Designing a minibinder against an MBL fold metallo-hydrolase

A protein surface that mixes nonpolar and polar groups poses a problem of balance. A binder gains by covering the hydrocarbon, but each polar group it buries must give up water and find a new partner. The site considered here, on an MBL fold metallo-hydrolase from Pseudomonadota, offered leucine, valine, isoleucine and proline side chains alongside serines, histidines and an arginine. The binder was a 75-residue helical protein. All structures and binding outcomes below came from computational prediction, and none was measured.

Target sequence: MRQLSDGFWNFRGSFKIAGVLDVGTQMSLVRRANGRFLVLDSYDLAPQDRAELQTLTDNGAAIDAILNVHPFHTLHCETVHKLFPEARLVGTRRHREQAPHLRWQDGAIEDATTQAEFADDLAFSVPEGVDLVTQDPSVHAGSVMVRHVRSGIVHVDDTLSVLEAPGVLGKVLPQGRLRFHPMLGKALQHRAGAADDFARWARQIAGEWSGTPYVCAAHSAVRELPETGWQDEVLHALEAAEKTLAKHRARHGCPPRAPIPPDTRETP

Starting binder sequence: SETLEMVIELIKEVIKELKKIKKKGDPSSRKAIREQIRILKRLKKNISEDPSEERLSVAQMFLMMLLERVEEANQ

Here is the predicted structure of the unmutated complex.
Amino acid sequence: MRQLSDGFWNFRGSFKIAGVLDVGTQMSLVRRANGRFLVLDSYDLAPQDRAELQTLTDNGAAIDAILNVHPFHTLHCETVHKLFPEARLVGTRRHREQAPHLRWQDGAIEDATTQAEFADDLAFSVPEGVDLVTQDPSVHAGSVMVRHVRSGIVHVDDTLSVLEAPGVLGKVLPQGRLRFHPMLGKALQHRAGAADDFARWARQIAGEWSGTPYVCAAHSAVRELPETGWQDEVLHALEAAEKTLAKHRARHGCPPRAPIPPDTRETP
Amino acid sequence: SETLEMVIELIKEVIKELKKIKKKGDPSSRKAIREQIRILKRLKKNISEDPSEERLSVAQMFLMMLLERVEEANQ
Repeated sequence: MRQLSDGFWNFRGSFKIAGVLDVGTQMSLVRRANGRFLVLDSYDLAPQDRAELQTLTDNGAAIDAILNVHPFHTLHCETVHKLFPEARLVGTRRHREQAPHLRWQDGAIEDATTQAEFADDLAFSVPEGVDLVTQDPSVHAGSVMVRHVRSGIVHVDDTLSVLEAPGVLGKVLPQGRLRFHPMLGKALQHRAGAADDFARWARQIAGEWSGTPYVCAAHSAVRELPETGWQDEVLHALEAAEKTLAKHRARHGCPPRAPIPPDTRETP
Repeated sequence: SETLEMVIELIKEVIKELKKIKKKGDPSSRKAIREQIRILKRLKKNISEDPSEERLSVAQMFLMMLLERVEEANQ
């Protein structure tokens, strides 16, 4: 457990691919203005971290809600809900579809009406021009981004990433930059203007969330930022994605225009 | 699967770039890089024998980011 501000804690866990590659995972705890708590994402915490969480939250009794913001991180939702059964369970549409036996609160966390319920403590951003869930199950390129209002700390899963090099390799590699998901191109909507919508959203969030002191990324680290660092890193990530966006624009054409329907010329 | 082929090629490219860094580095850096190469070779074997779409997706993302870091180190 790492406390990053008064009222914000980040918990990091192991997620190993093929038994050898640890890509990491995360869960965050937020203290509300009223002294109660919100949990961001679900992870089966190691015993020490679980005990610390329980100590902070009166054995979970002080947790108002668990907000699951990554549509493809569904594995631990039931385990965490059983630990804190009095907390309201909120997820994405995919969580509700994948685990319909759990008592999900009405409304998906990607929806503005659900987000408004938590607006005193959290700001949310959903990337534009992309689908968070596509028809290809291997495409996990986005998630709902969350910012803690009082501290400015960002909790993000797949939309933005920052790699910490594993082990001692971090001593020989340059420090990683903030990046949009490498599969962004596959997640962009198959329509003219989707790449422009994403770029506009990225520039807007770079300005709106300026002054972010930490980014907690599921994959794979917590990144401390200087005062202008959030804006600089997001704009740099957008520049690094420009080849992907240009390829999408070339494939799907110019910004949207109302097409002339082919059947208006021949309708009986 | 097409995703499995992409992951295998990414592992090969990361290993290739790590070998370049190993040639330039001091003895302590070489040991760290050799260990990482061993882990990547083991990953390639394990993921080829029992692939899953979820594991492949996350592995692809992580390897693409690692490749960028290693390529930057070789510039």

In the starting model, the binder's third helix made most of the contacts, running from target Ser138 past Val23, Pro182 and Leu163 to Leu173 and Pro174. Its second helix lay against target Val20 and Leu21 and reached Val168 and Leu169. In each round, replacements were made in the best design so far and the result was compared with that design.

Round 1. The I39V change was predicted to be neutral for binding. Binder Ile39, in the second helix, only grazed target Val20, and the shorter valine did the same. The methyl group that was removed had presumably buried little surface. The starting design was retained.

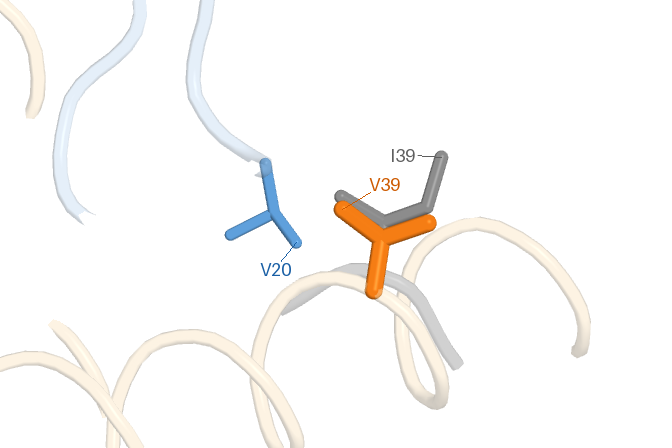
The I39V replacement beside target Val20, with the old side chain in gray, the new one in orange and target residues in blue. Throughout, dashed lines are the polar contacts of just the one model drawn; the description keeps to bonds found in a majority of the models.

Round 2. Engineered into the best design so far, I39W/M61L/V70L loosened predicted binding. Binder Trp39 rested on target Val20 and Leu21, where isoleucine had hardly reached. In the third helix, Leu61 kept methionine's contacts with target His181, Pro182 and His219, and Leu70 kept valine's contact with target Leu173. Binder Arg69 lost touch with target Gln175. The bulky indole may have crowded the interface, or branched leucine may have fitted less well than flexible methionine, but the effects could not be separated. All three replacements were discarded.

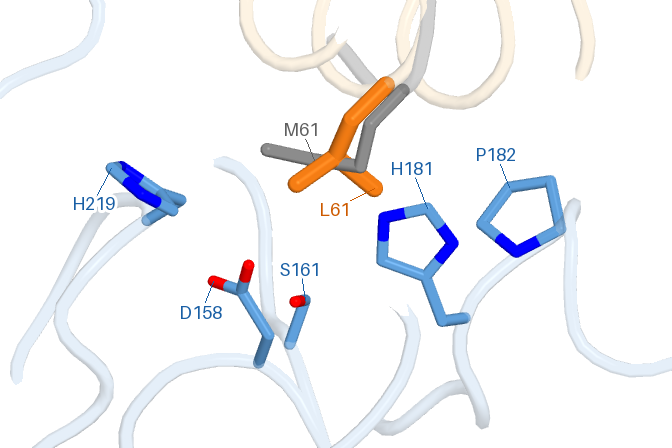
The M61L replacement with target Asp158, Ser161, His181, Pro182 and His219.

Round 3. M65H was judged likely to be neutral for binding. Binder Met65, in the third helix, had packed against target Ser161 and Leu163. Histidine formed a hydrogen bond to the serine, stayed against the leucine and reached target Arg179. Elsewhere, some contacts were gained, while those of binder Leu18 with target Leu169 and binder Arg69 with target Leu173 lapsed. The new bond may only have repaid the cost of drawing a polar ring out of water. Methionine was kept.

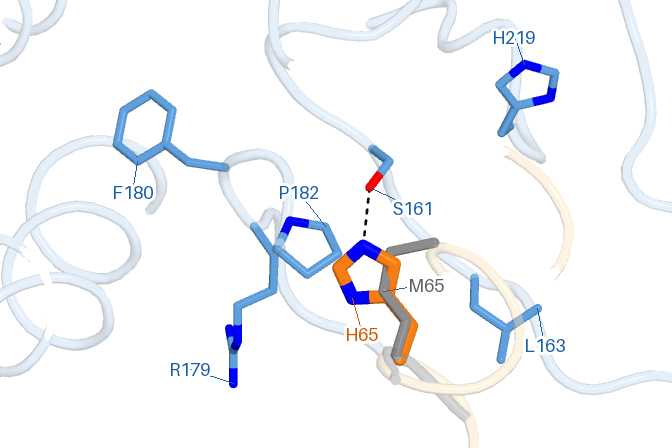
The M65H replacement with target Ser161, Leu163, Arg179 and neighboring residues.

Round 4. For R42Y, the computed verdict was no appreciable change. Binder Arg42, in the second helix, lay against target Val20, and tyrosine took over that contact. Valine can offer no partner to a charge or a hydroxyl, so the arginine's methylene chain and the aromatic ring probably served as equivalent nonpolar cover. The replacement was not adopted.

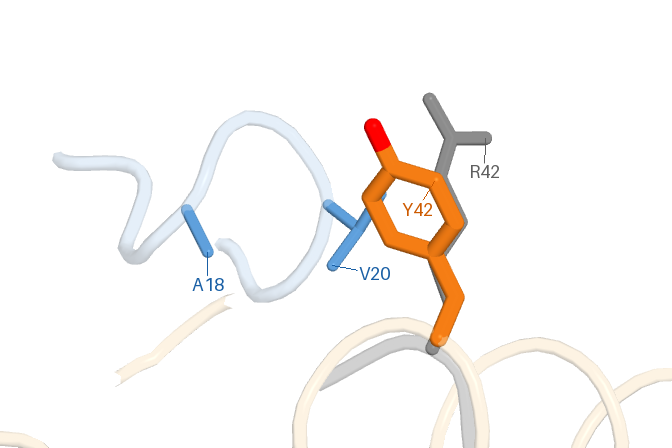
The R42Y replacement with target Ala18 and Val20.

Round 5. The F62I/L66I/E72A substitutions reduced predicted affinity. All lay in the binder's third helix. Phe62 had spanned target Leu21, Val23 and Leu163, whereas the smaller isoleucine no longer reached Leu21. Ile66 touched target Leu163 as leucine had, and Ala72 settled against target Pro174, which glutamate had only brushed. Binder Leu18 and Arg69 also lost their contacts with target Leu169 and Leu173, respectively. An underfilled hydrophobic patch was a plausible cause, although the two β-branched isoleucines could also have disfavored the helix. The set was rejected.

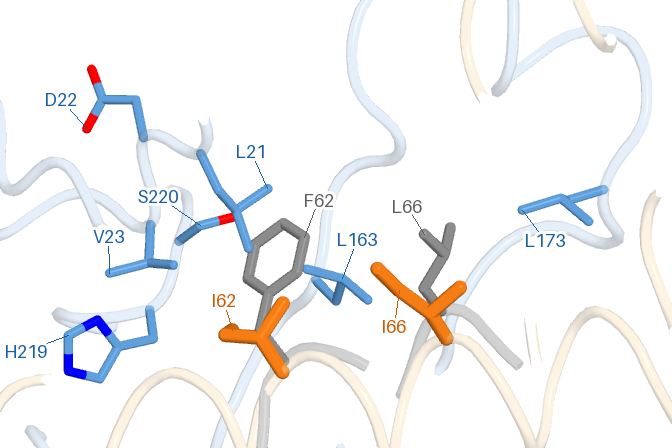
The F62I and L66I replacements with target Leu21, Val23, Leu163 and surrounding residues.

Round 6. The R42L change made little difference to modelled binding. Leucine covered target Val20 just as arginine had. Charged, aromatic and aliphatic residues had now performed alike at binder position 42, which suggested that some hydrocarbon next to the valine was sufficient. Arginine remained.

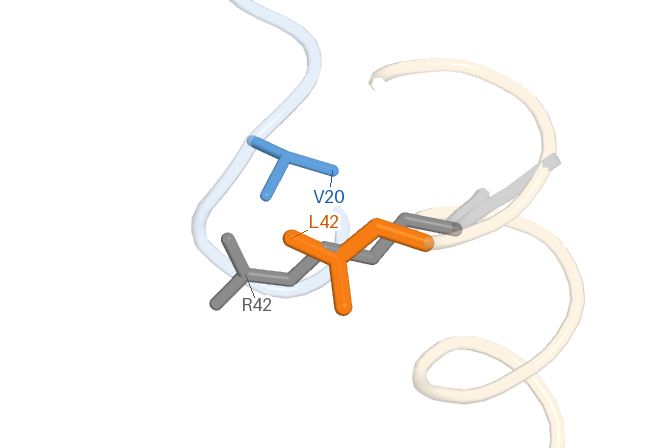
The R42L replacement beside target Val20.

Round 7. Introduced into the best design so far, V70I preserved predicted binding. Both side chains, near the end of the binder's third helix, lay against target Leu173. Contacts appeared elsewhere between binder Met65 and target Pro182 and between binder Leu63 and target Leu21, along with a salt bridge from binder Glu72 to target Arg179. Neither these nor the extra methyl group brought a net benefit, and valine was kept.

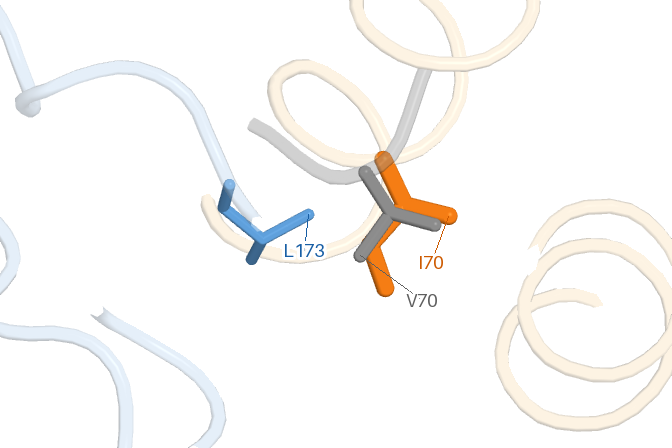
The V70I replacement beside target Leu173.

Round 8. M64I was expected to leave binding about where it stood. Binder Met64, in the third helix, rested on the ring of target Pro182, and isoleucine did likewise. This contact apparently accepted either a linear or a branched nonpolar chain. The starting design remained the best so far.

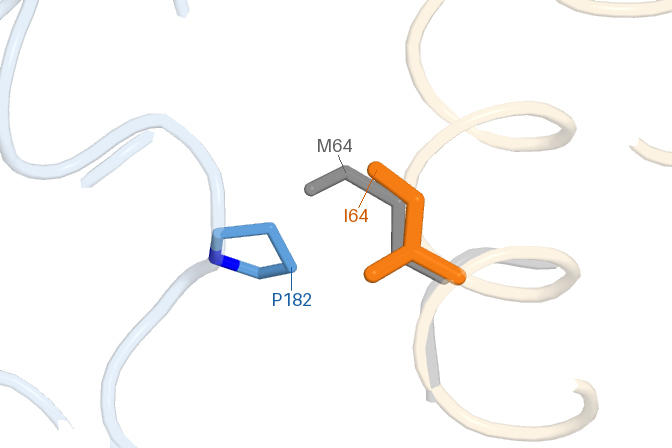
The M64I replacement beside target Pro182.

Round 9. For N46K, the computed verdict was a gain. Binder Asn46, in the second helix, had formed a hydrogen bond to the backbone of target Ala18. Lysine gave up that bond and only skimmed target Ala18 and Val20. Binder Met65 gained target Pro182 and binder Glu72 paired with target Arg179, but both contacts had also appeared in neutral rounds 6 and 7. The contacts therefore did not explain the improvement. Lysine's greater preference for helices may have contributed. N46K was carried forward.

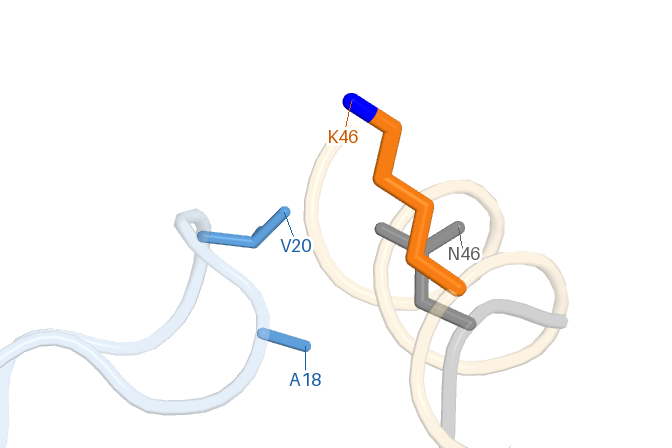
The N46K replacement with target Ala18 and Val20.

Round 10. The R55Y/V58T/F62I substitutions lowered predicted affinity relative to the N46K design. In the loop before the binder's third helix, Tyr55 kept arginine's contact with target Ile17 and added Phe15. Within that helix, Thr58 touched target Ile17 and His219 as well as valine's partner, Val23, but brought a hydroxyl into largely nonpolar surroundings. Ile62 again fell short of target Leu21, and binder Glu54 lost a salt bridge to target Arg94. F62I had now appeared in two losing sets, which cast suspicion on it without isolating its effect. None of the three was retained from this round.

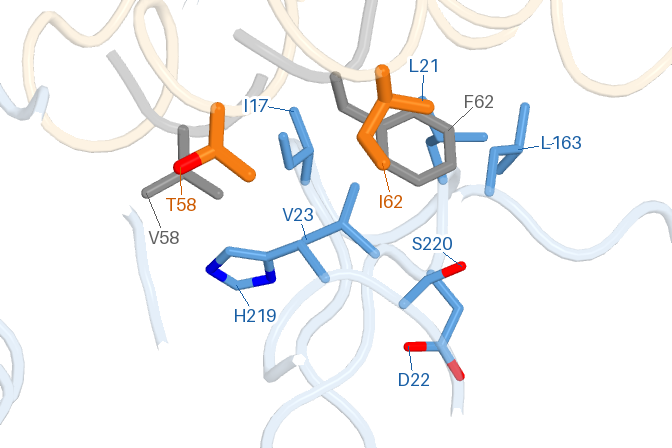
The F62I and V58T replacements with target Ile17, Leu21, Val23, Leu163 and His219.

Round 11. The E54Q change was neutral for predicted binding. In the N46K design, binder loop residue Glu54 formed a salt bridge with target Arg94. Uncharged glutamine instead made a hydrogen bond to the backbone of target Phe72. One polar interaction seemed about as good as the other, perhaps because water competed with both. Glutamate was kept.

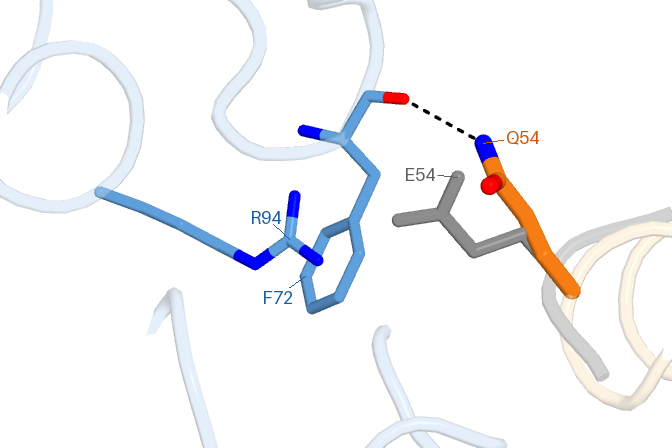
The E54Q replacement with target Phe72 and Arg94.

Round 12. Built into the best design so far, S57A left computed binding essentially unchanged. Binder Ser57, early in the third helix, had formed hydrogen bonds to target His140 and the backbone of target Ser138. Alanine could make neither bond but packed against both residues. The bonds may have been worth little, or alanine's helix preference may have offset their loss. Serine stayed.

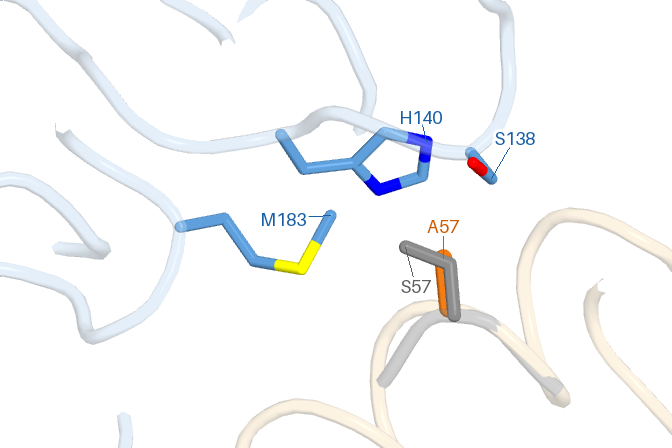
The S57A replacement with target Ser138, His140 and Met183.

Round 13. Q36S/E53M/R55Y was judged likely to benefit binding. In the binder's second helix, Ser36 maintained glutamine's contact with target Leu169. In the binder's loop, Glu53 had scarcely reached target Ser138, whereas Met53 lay against target Ala18, and Tyr55 rested on target Phe15 in place of arginine's contact with Ile17. Binder Lys46 also settled onto Ala18. These gains came despite the loss of binder Glu54's salt bridge to target Arg94 and binder Arg69's hydrogen bond to the target Leu163 backbone. Better cover of the nonpolar target strand was a reasonable explanation, but no single replacement could be credited, and R55Y had also belonged to the losing set in round 10. All three were carried forward with N46K.

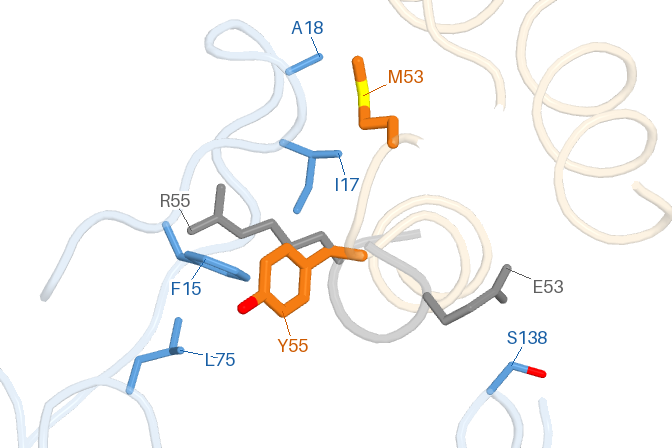
The R55Y and E53M replacements with target Phe15, Ile17, Ala18, Leu75 and Ser138.

Round 14. For M61K/M64K/L66M, the computed verdict was a loss. All three positions lay in the binder's third helix. Lys61 kept methionine's contacts with target His181, Pro182 and His219, and added a salt bridge to target Asp158 and a hydrogen bond to target Ser161. Lys64 still touched target Pro182 and Met66 still touched target Leu163, while binder Gln60 lost target Met183. The new polar bonds may not have repaid the cost of partly burying the lysine charges, although L66M could have contributed too. The set was discarded.

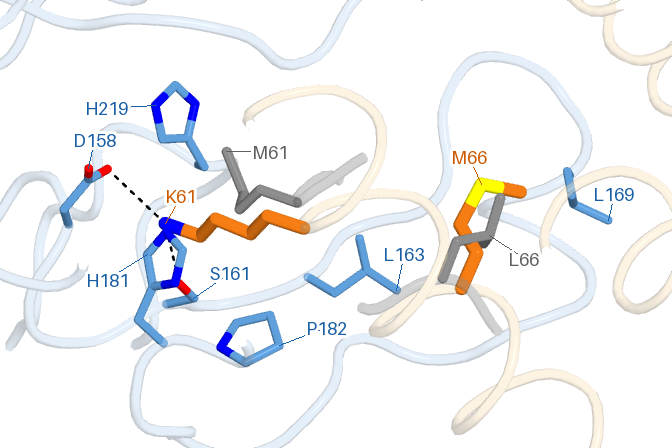
The M61K and L66M replacements with target Asp158, Ser161, Leu163, His181, Pro182 and His219.

The best design overall was that of round 13, which carried Q36S/N46K/E53M/R55Y. It was predicted to bind far better than the starting design, and its interface was modelled with confidence.

Final binder sequence: SETLEMVIELIKEVIKELKKIKKKGDPSSRKAIRESIRILKRLKKKISEDPSMEYLSVAQMFLMMLLERVEEANQ

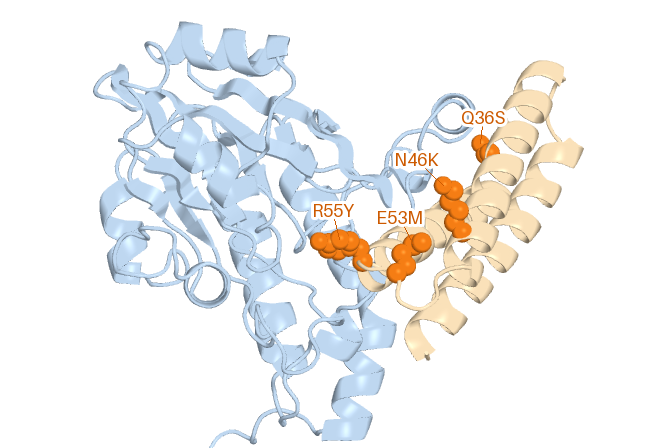
The whole final complex, with the target in pale blue, the binder in pale orange and the side chains that differ from the start as orange spheres.

The predictions favored a binder whose third helix presented a largely nonpolar face. Aromatic Phe62 spanned target Leu21, Val23 and Leu163, supported by Val58 on target Ile17 and Val23, Leu66 on target Leu163, and flexible Met61 against target His181, Pro182 and His219. Binder Glu68 and Glu72 supplied negative charge to target Arg179, and binder Arg69 bonded to the backbone of target Pro174, although their individual worth was not tested. Near target Phe15, Ala18 and Val20, the predictions favored lysine at binder position 46 and, as a set with Ser36, methionine at 53 and tyrosine at 55. Binder positions 39, 42, 54, 57, 64, 65 and 70 tolerated the single replacements tried. The changes to avoid, each seen only in combination, were chiefly a smaller side chain at 62, a hydroxyl at 58, tryptophan at 39, leucine at 61 and lysines at 61 and 64. Added hydrogen bonds and salt bridges were no reliable guide to better predicted binding.